# A nanobody against the Gnk2-homologous domain of an Arabidopsis receptor-like kinase

The starting design is a nanobody that sits against a largely helical face of its target, a Gnk2-homologous domain from putative cysteine-rich receptor-like protein kinase 31 of Arabidopsis thaliana. All structures here are computed, as are the effects on binding judged from them; nothing was measured.

Target: LEPTHAVYNTMRFQGNLTAYTRTWDAFMNFMFTRVGQTRYLADISPRINQEPLSPDLIYALMQCIPGISSEDCETCLGKCVDDYQSCCNGFIGGVVNKPVCYFRWDGYKY

Starting design: QVQLVESGGGLVQAGGSLRLSCAASGRTDSNYIMAWFRQAPGKEREFVAAVDWDGNTDYADSVKGRFTISRDNAKNTVFLQMNSLKPEDTAVYYCAAREVSRGGRQRPRKFYWGQGTQVTVSS

Predicted complex (target, then binder):
Amino acid sequence: LEPTHAVYNTMRFQGNLTAYTRTWDAFMNFMFTRVGQTRYLADISPRINQEPLSPDLIYALMQCIPGISSEDCETCLGKCVDDYQSCCNGFIGGVVNKPVCYFRWDGYKY
Amino acid sequence: QVQLVESGGGLVQAGGSLRLSCAASGRTDSNYIMAWFRQAPGKEREFVAAVDWDGNTDYADSVKGRFTISRDNAKNTVFLQMNSLKPEDTAVYYCAAREVSRGGRQRPRKFYWGQGTQVTVSS
């Protein structure tokens, strides 16, 4: 089986979780539209609550090893995102590492 | 199952504007992210802009502030307004659609691609 190494920040988003999830879903859709072409993508989500004074953003990095196909890269990263969403939705950050890809997100720039 | 037809390409001088259109037809009962990619000779196809069904947008850094993507869901059409064009914007521009899984969170799905429309920006 594919080894996975994942570490999650156990702090949950403290604001409106529905808004967080909606923002997360849109952000992931856009990242997956792009990442297959680049194999490396670091990006910043839309503002979660659309309040002007809140820095409620998601910072994310997606990366695949060199030499794999766009489809394999997207499949591996999709599994990373699925792992987080199925167990731990709402955690404000984490890393999911698989043999050919790497996914990291956080609530602040790194 | 989804067919995409681009139009609006052509020759324009640097600093000028063009508006590309992409009409989608066929199966329309799925949520699609509509996107524009471009490919210059000898280069890999690169992302330009995308818009989802709710109107959220995403842009490549090289076009932010100059290009605007929009969609008309009633007509299944996506547009790319290109302003302040530069010679480096010269490429074949492809419309693309990516189906997102129903009932679930995001999952990768195959792209549907148009045939492309040539944009040439002369100095």

Numbering is sequential along each chain and follows no antibody scheme. The binder's CDR1 residue I33 and CDR2 residues A50, D52, N56 and D58 gather around target F30. Binder D58 also forms a salt bridge with target R34, while framework residues F37 and F47 rest on target Q37 and R34. CDR3 lies across target F32 and T33, its arginines pairing with target D25, E74 and D82.

Each variant is built on the working design, the best so far, and compared with it. Substitutions are carried forward only where stated.

## CDR3 and CDR2 along the target helices

The first variant is Q106W, in CDR3, where the glutamine rests against target F32. The substitution is predicted to stabilize the complex greatly, and this becomes the working design. The pose shifts, and the tryptophan contacts target D25, M28, N29, F32, G78 and V81, hydrogen bonding to Q85 and, through its backbone, to D82. Binder R98 gives up its bond to the target F32 backbone, bonds to N29 and settles against F32 and T33. The broad indole ring probably fills a hollow between helices, where target G78, lacking a side chain, leaves room.

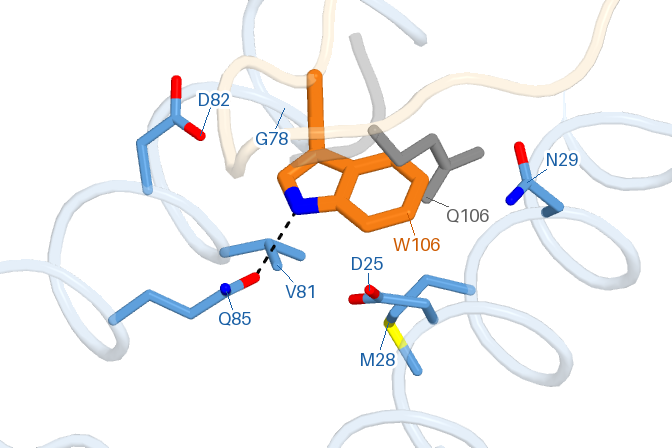
Q106W near target D25, M28, N29, G78, V81, D82 and Q85, with the old side chain gray, the new one orange and target residues blue. These views use one predicted model apiece and draw its polar contacts as dashes; the text follows the consensus of the predictions, so the two can differ.

N56L/R105S replaces a CDR2 asparagine lying against target F30 and P46, and a CDR3 arginine that now only grazes target D82. The variant is a poorer predicted binder. Leucine keeps F30 but loses P46, while serine is as peripheral as the arginine was. The lost contact suggests position 56 is responsible, though the pair cannot establish that.

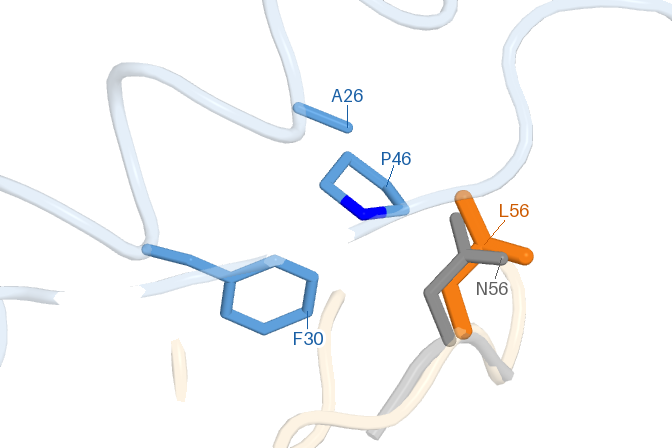
N56L beside target A26, F30 and P46.

In T57N/R98Y, the CDR2 threonine scarcely reaches target F30, whereas the CDR3 arginine engages target N29, F32 and T33. This variant comes out far behind in the prediction, with no reliable binding pose. The arginine is the likelier loss, since a rigid tyrosine ring cannot easily imitate a long, flexible, charged side chain.

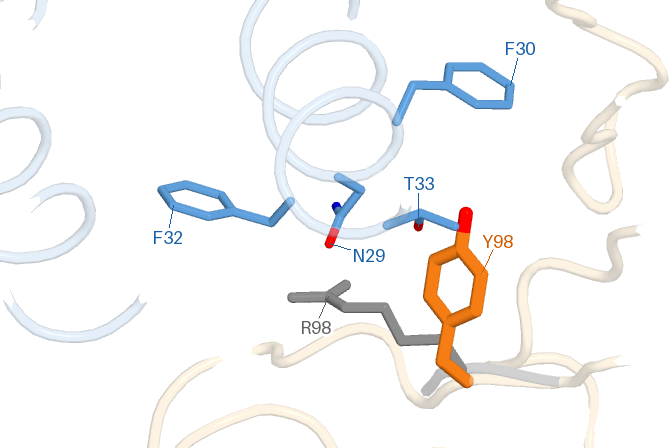
R98Y, laid onto the earlier design's pose, with target N29, F30, F32 and T33.

D52N/P108F alters a CDR2 aspartate on target F30 and a CDR3 proline nestled against target E71, E74 and T75. It is expected to reduce affinity sharply. Asparagine still meets F30, but phenylalanine retains only E74. Binder R98 loses target N29 and T33, and the backbone bond from binder W106 moves from target D82 to Q85. A bulky ring in place of proline may unseat CDR3, although D52N could contribute.

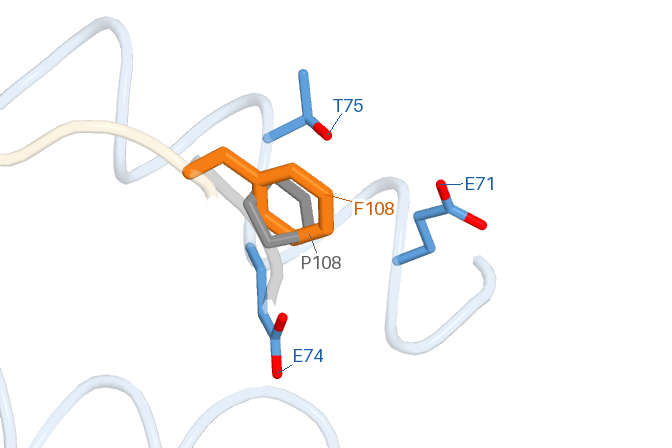
P108F beside target E71, E74 and T75.

D52W/W106M changes the same aspartate on target F30, together with the tryptophan lodged between the helices. The pair is predicted to be very harmful, and no dependable pose emerges. Methionine is hydrophobic but has neither the flat ring nor the hydrogen-bond donor of tryptophan. Added bulk at binder position 52 may be a further problem.

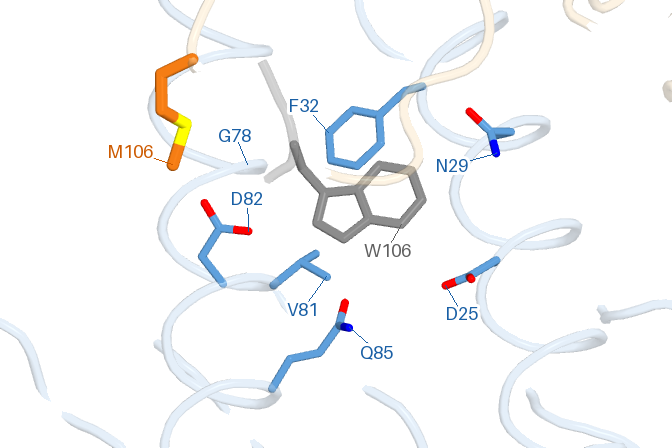
W106M, laid onto the earlier design's pose, among target D25, N29, F32, G78, V81, D82 and Q85.

F111Y adds a hydroxyl to a CDR3 ring that leans on target T33. The variant comes out behind in the prediction. Tyrosine keeps that contact and even gains a hydrogen bond to the T33 backbone, so the contacts do not explain the result. Possibly the bond fails to repay the cost of stripping water from the hydroxyl.

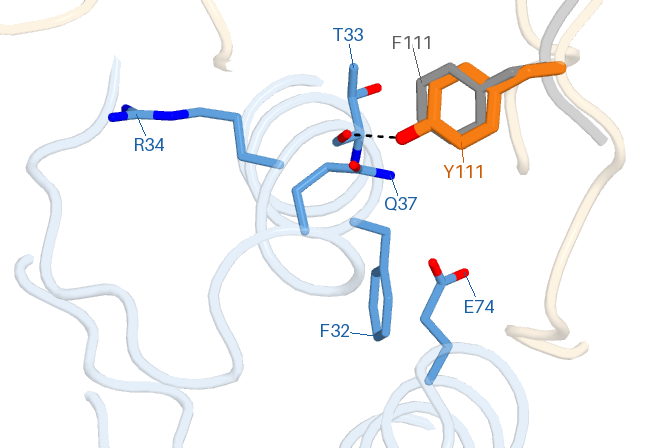
F111Y with target F32, T33, R34, Q37 and E74.

Y59W/S101D replaces a CDR2 tyrosine that just brushes target R34 and a CDR3 serine whose backbone hydrogen bonds to target N29. It is predicted to destabilize the complex severely. The tryptophan remains marginal, the aspartate makes no lasting contact, and in the shifted pose binder R98 loses target N29, F32 and T33. Negative charge at position 101 may disturb the loop on this rather acidic surface, but its effect is not isolated.

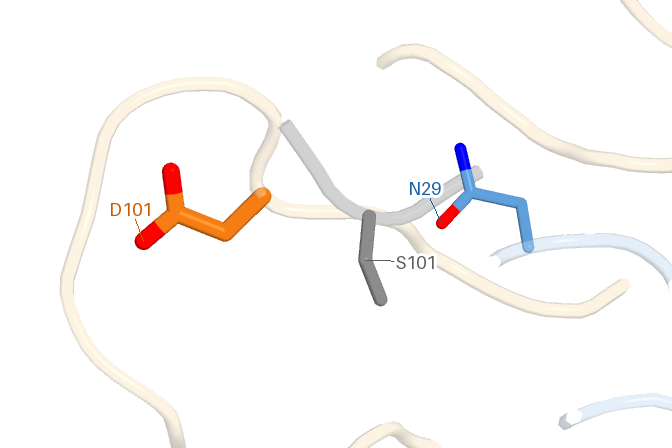
S101D near target N29.

R98Y/W106Y puts tyrosine in place of both the arginine on target N29, F32 and T33 and the tryptophan between the helices. The result is a much poorer predicted binder, for which no trustworthy pose is found. R98Y also appeared in an earlier variant without a clear pose, so this says little about tyrosine at 106 on its own.

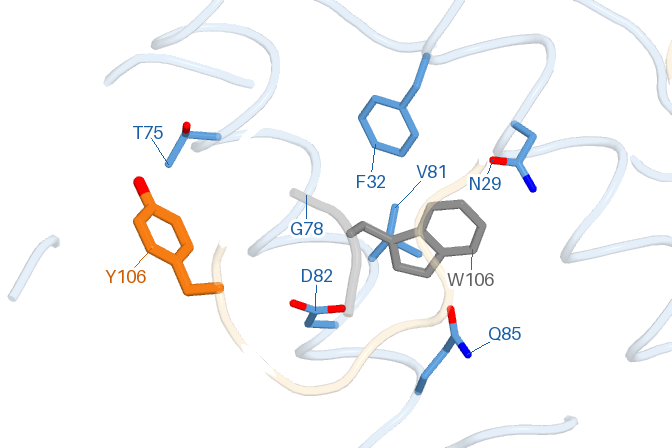
W106Y, laid onto the earlier design's pose, among target N29, F32, T75, G78, V81, D82 and Q85.

## Around target F30, E74 and D82

N56I changes only the CDR2 asparagine that touches target F30 and P46. It is expected to reduce affinity. Isoleucine keeps both contacts, and binder D54 gains a salt bridge with target R22, so no lost contact accounts for this. Taken with the leucine variant, it suggests that asparagine's polarity or backbone preferences suit this loop better than a branched hydrophobic residue does.

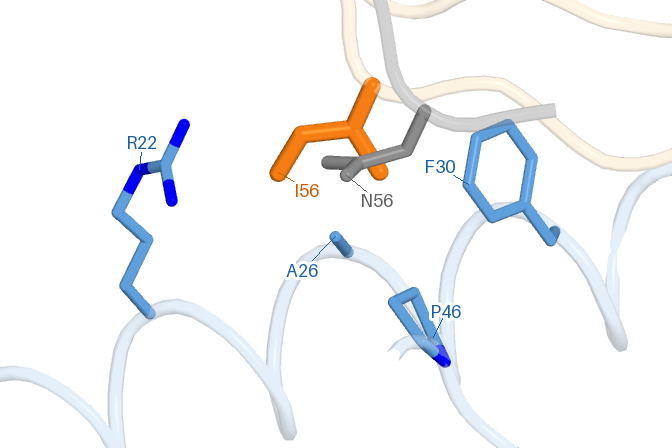
N56I with target R22, A26, F30 and P46.

P108A trims the CDR3 proline seated on target E71, E74 and T75. The substitution is predicted to be harmful. Alanine reaches only E74, just as phenylalanine did. Since smaller and larger residues lose the same contacts, proline's particular shape, and perhaps the stiffness it lends the loop, seems to matter.

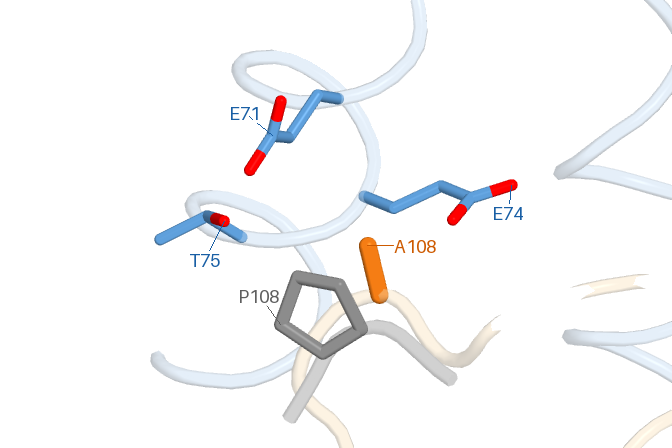
P108A beside target E71, E74 and T75.

G104N/R105I alters neighbors in CDR3 that hardly meet the target, the glycine near target D82 and Q85 and the arginine near D82. The prediction puts this variant behind. Both new residues stay at the fringe, and binder W106 adds contact with target D82. The contacts offer no explanation, though glycine may allow a turn that other residues strain.

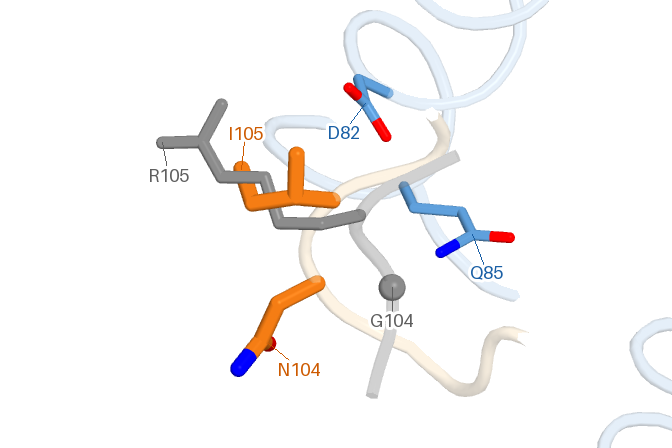
G104N/R105I near target D82 and Q85.

D52S/Y59W shortens the aspartate on target F30 and enlarges the tyrosine skimming target R34. It is a poorer predicted binder. Serine still touches F30 and tryptophan still skims R34, leaving the cause unclear. Both substitutions lie in CDR2 and could affect how that loop holds its shape.

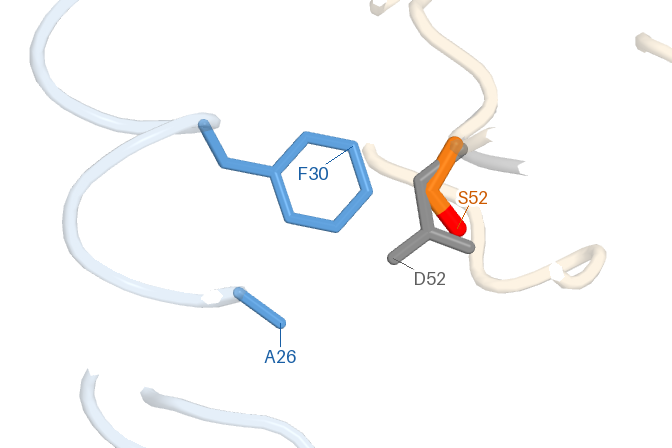
D52S beside target A26 and F30.

W106T replaces only the tryptophan spanning target D25, M28, N29, F32, G78 and V81. A large drop in affinity is expected. Threonine has no persistent contact with the target, and the damage spreads: binder S101 loses its bond to target N29, and binder R98 loses N29 and T33 and returns to bonding with the F32 backbone. The tryptophan apparently positions the surrounding loop as well as filling the hollow.

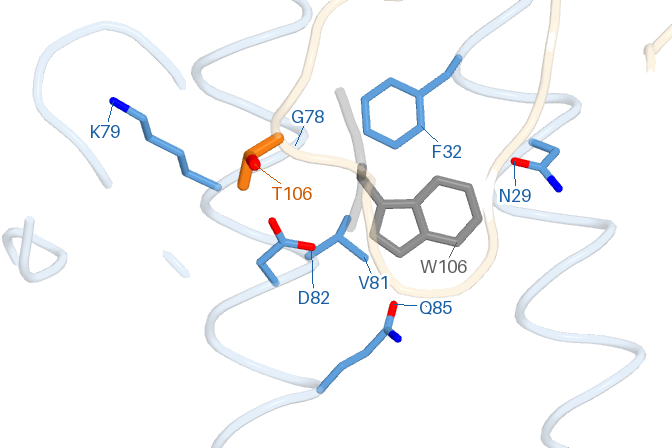
W106T among target N29, F32, G78, K79, V81, D82 and Q85.

## The surface from target N29 to R34

I33L/S101T changes the CDR1 isoleucine lying on target N29, F30 and T33, and the serine whose backbone bonds to target N29. The variant is a better predicted binder and becomes the working design, with both substitutions kept. Leucine covers N29 and F30, binder F47 picks up target T33, and threonine preserves the backbone bond, while binder R98 loses its own bond to N29. These conservative changes may refine the fit, but the contacts show no clear cause, and neither can be credited alone.

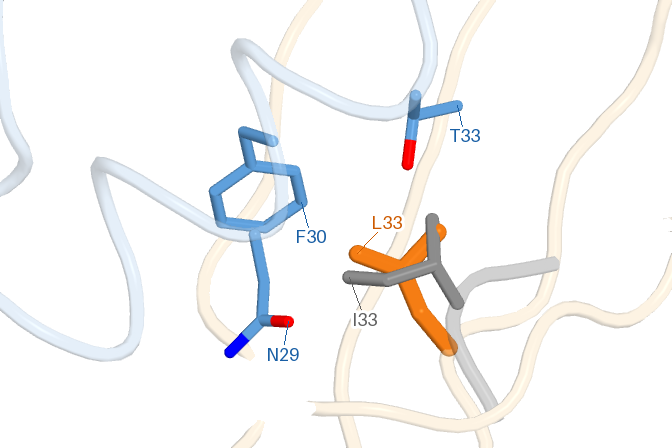
I33L beside target N29, F30 and T33.

D58E/R98L alters both partners in the binder's salt bridges. The aspartate rests on target F30 and pairs with R34, close to the like-charged D43; the arginine lies on target F32 and T33 and now pairs with E74. The variant is predicted to be strongly destabilizing. The nanobody adopts a different pose, with the glutamate by target E2 and P3 and the leucine on target P99. As in the R98Y variants, the original pose is lost, suggesting that the arginine helps hold it.

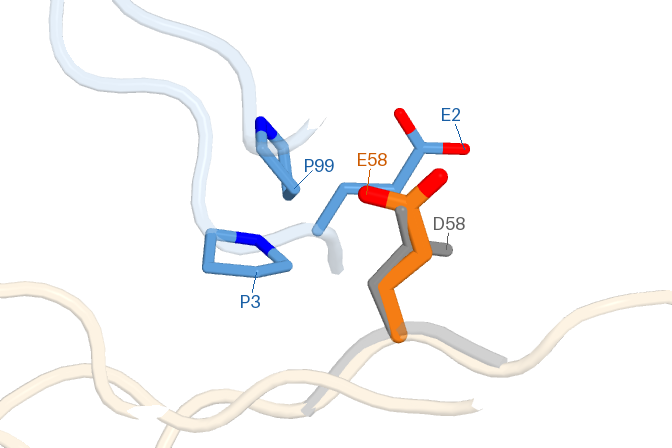
D58E near target E2, P3 and P99, with the old binder laid onto the new pose.

L33H/T101N replaces the leucine on target N29 and F30 and the threonine bonded through its backbone to target N29. It comes out behind in the prediction. Those contacts survive, but binder G103 and R105 lose their backbone bonds to target D25 and D82. The more polar pair may seat CDR3 less well.

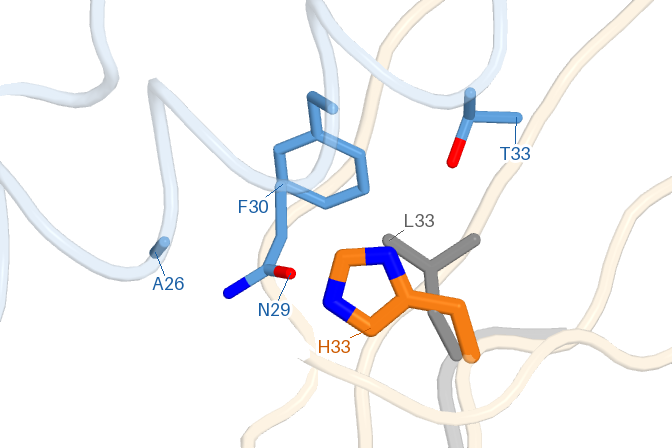
L33H with target A26, N29, F30 and T33.

D58A/R105S removes the aspartate that sits on target F30 between R34 and D43, and the arginine whose backbone bonds to target D82. The pair is predicted to be harmless, with no clear gain, so the working design stays. Alanine still touches F30, and serine keeps the backbone bond. Losing the R34 salt bridge may be offset by relief of repulsion from D43. The tolerance of R105S here also points to N56L as the earlier liability.

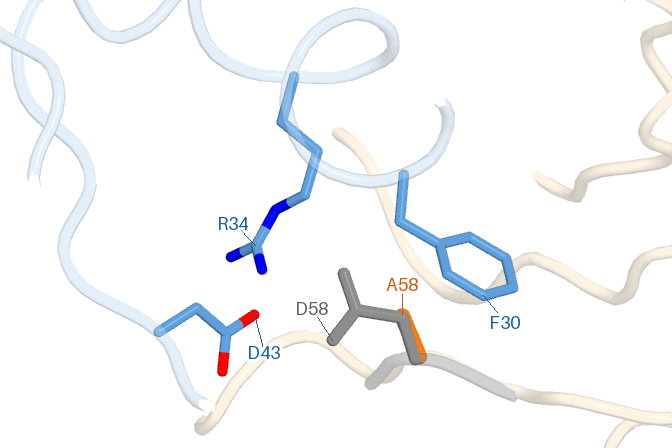
D58A with target F30, R34 and D43.

D52N/N56L changes the CDR2 aspartate on target F30 and the asparagine on target F30 and P46. Affinity is expected to fall. Both new residues meet F30, but leucine again loses P46, and binder G103 and R105 lose their backbone bonds to target D25 and D82. This fits the apparent preference for asparagine at 56, without clearing D52N.

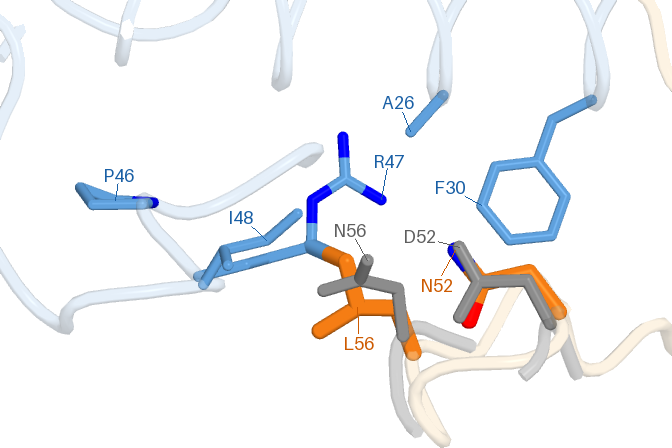
D52N/N56L near target A26, F30, P46, R47 and I48.

D52N/R109D neutralizes the aspartate on target F30 and reverses the charge of a CDR3 arginine that only grazes target E74. The combination is predicted to destabilize the complex greatly. The asparagine gains contact with target A26 and a bond to its backbone. However, binder R98 trades its salt bridge with target E74 for a bond to N29, binder R105 loses target D82, and binder W106 loses target D25. A new negative charge near E74 plausibly repels CDR3, though every variant containing D52N has fallen behind.

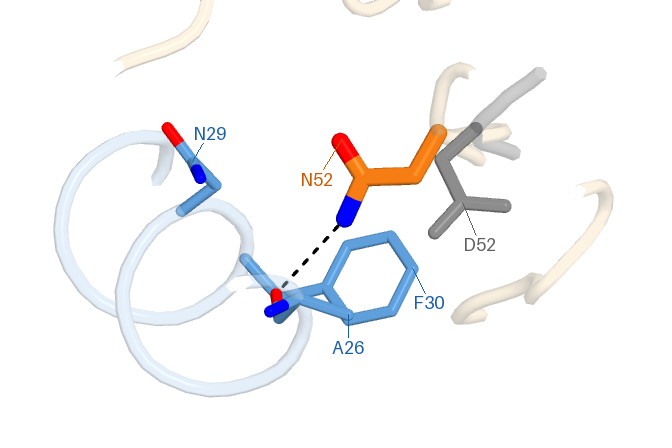
D52N beside target A26, N29 and F30.

## The whole interface

The best design overall carries I33L/S101T/Q106W. It is a far better predicted binder than the starting design, and its interface is modelled with confidence.

Final design: QVQLVESGGGLVQAGGSLRLSCAASGRTDSNYLMAWFRQAPGKEREFVAAVDWDGNTDYADSVKGRFTISRDNAKNTVFLQMNSLKPEDTAVYYCAAREVTRGGRWRPRKFYWGQGTQVTVSS

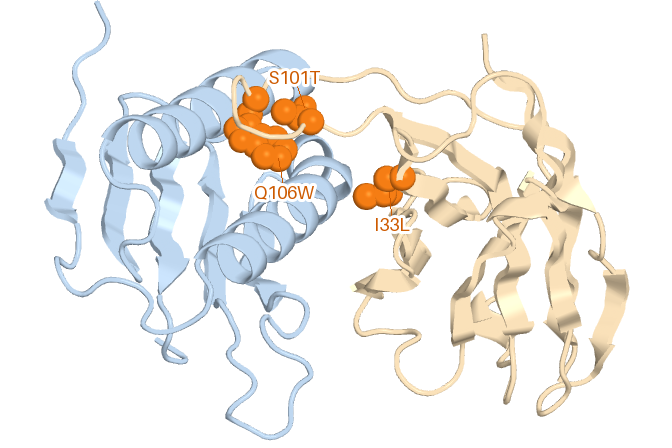
The whole final complex, with the target pale blue, the binder pale orange and the side chains that differ from the start as orange spheres.

Above all, the predictions favor tryptophan at binder position 106, filling the space lined by target M28, N29, F32, G78 and V81 and bonding to Q85. They favor proline at 108 against target E71, E74 and T75, and phenylalanine over tyrosine at 111 on target T33. Arginine at 98, lying across target F32 and T33 to reach E74, also appears important, although it was never changed alone.

Around target N29 and F30, the favored binder residues are leucine at 33 together with a small, neutral threonine at 101, and asparagine at 56. Aspartate is the safest choice at 52, where every replacement came in a pair that fell behind. The side chains at 58 and 105 look less critical, since alanine and serine are tolerated together.

The predictions argue against shrinking position 106, giving up the proline at 108 or putting branched hydrophobic residues at 56. More tentatively, they disfavor replacing binder G104 or adding negative charge at 101 or 109, where CDR3 faces an acidic surface. An extra hydrogen bond or salt bridge does not by itself improve predicted binding; this target appears to reward close fit and a well-seated CDR3.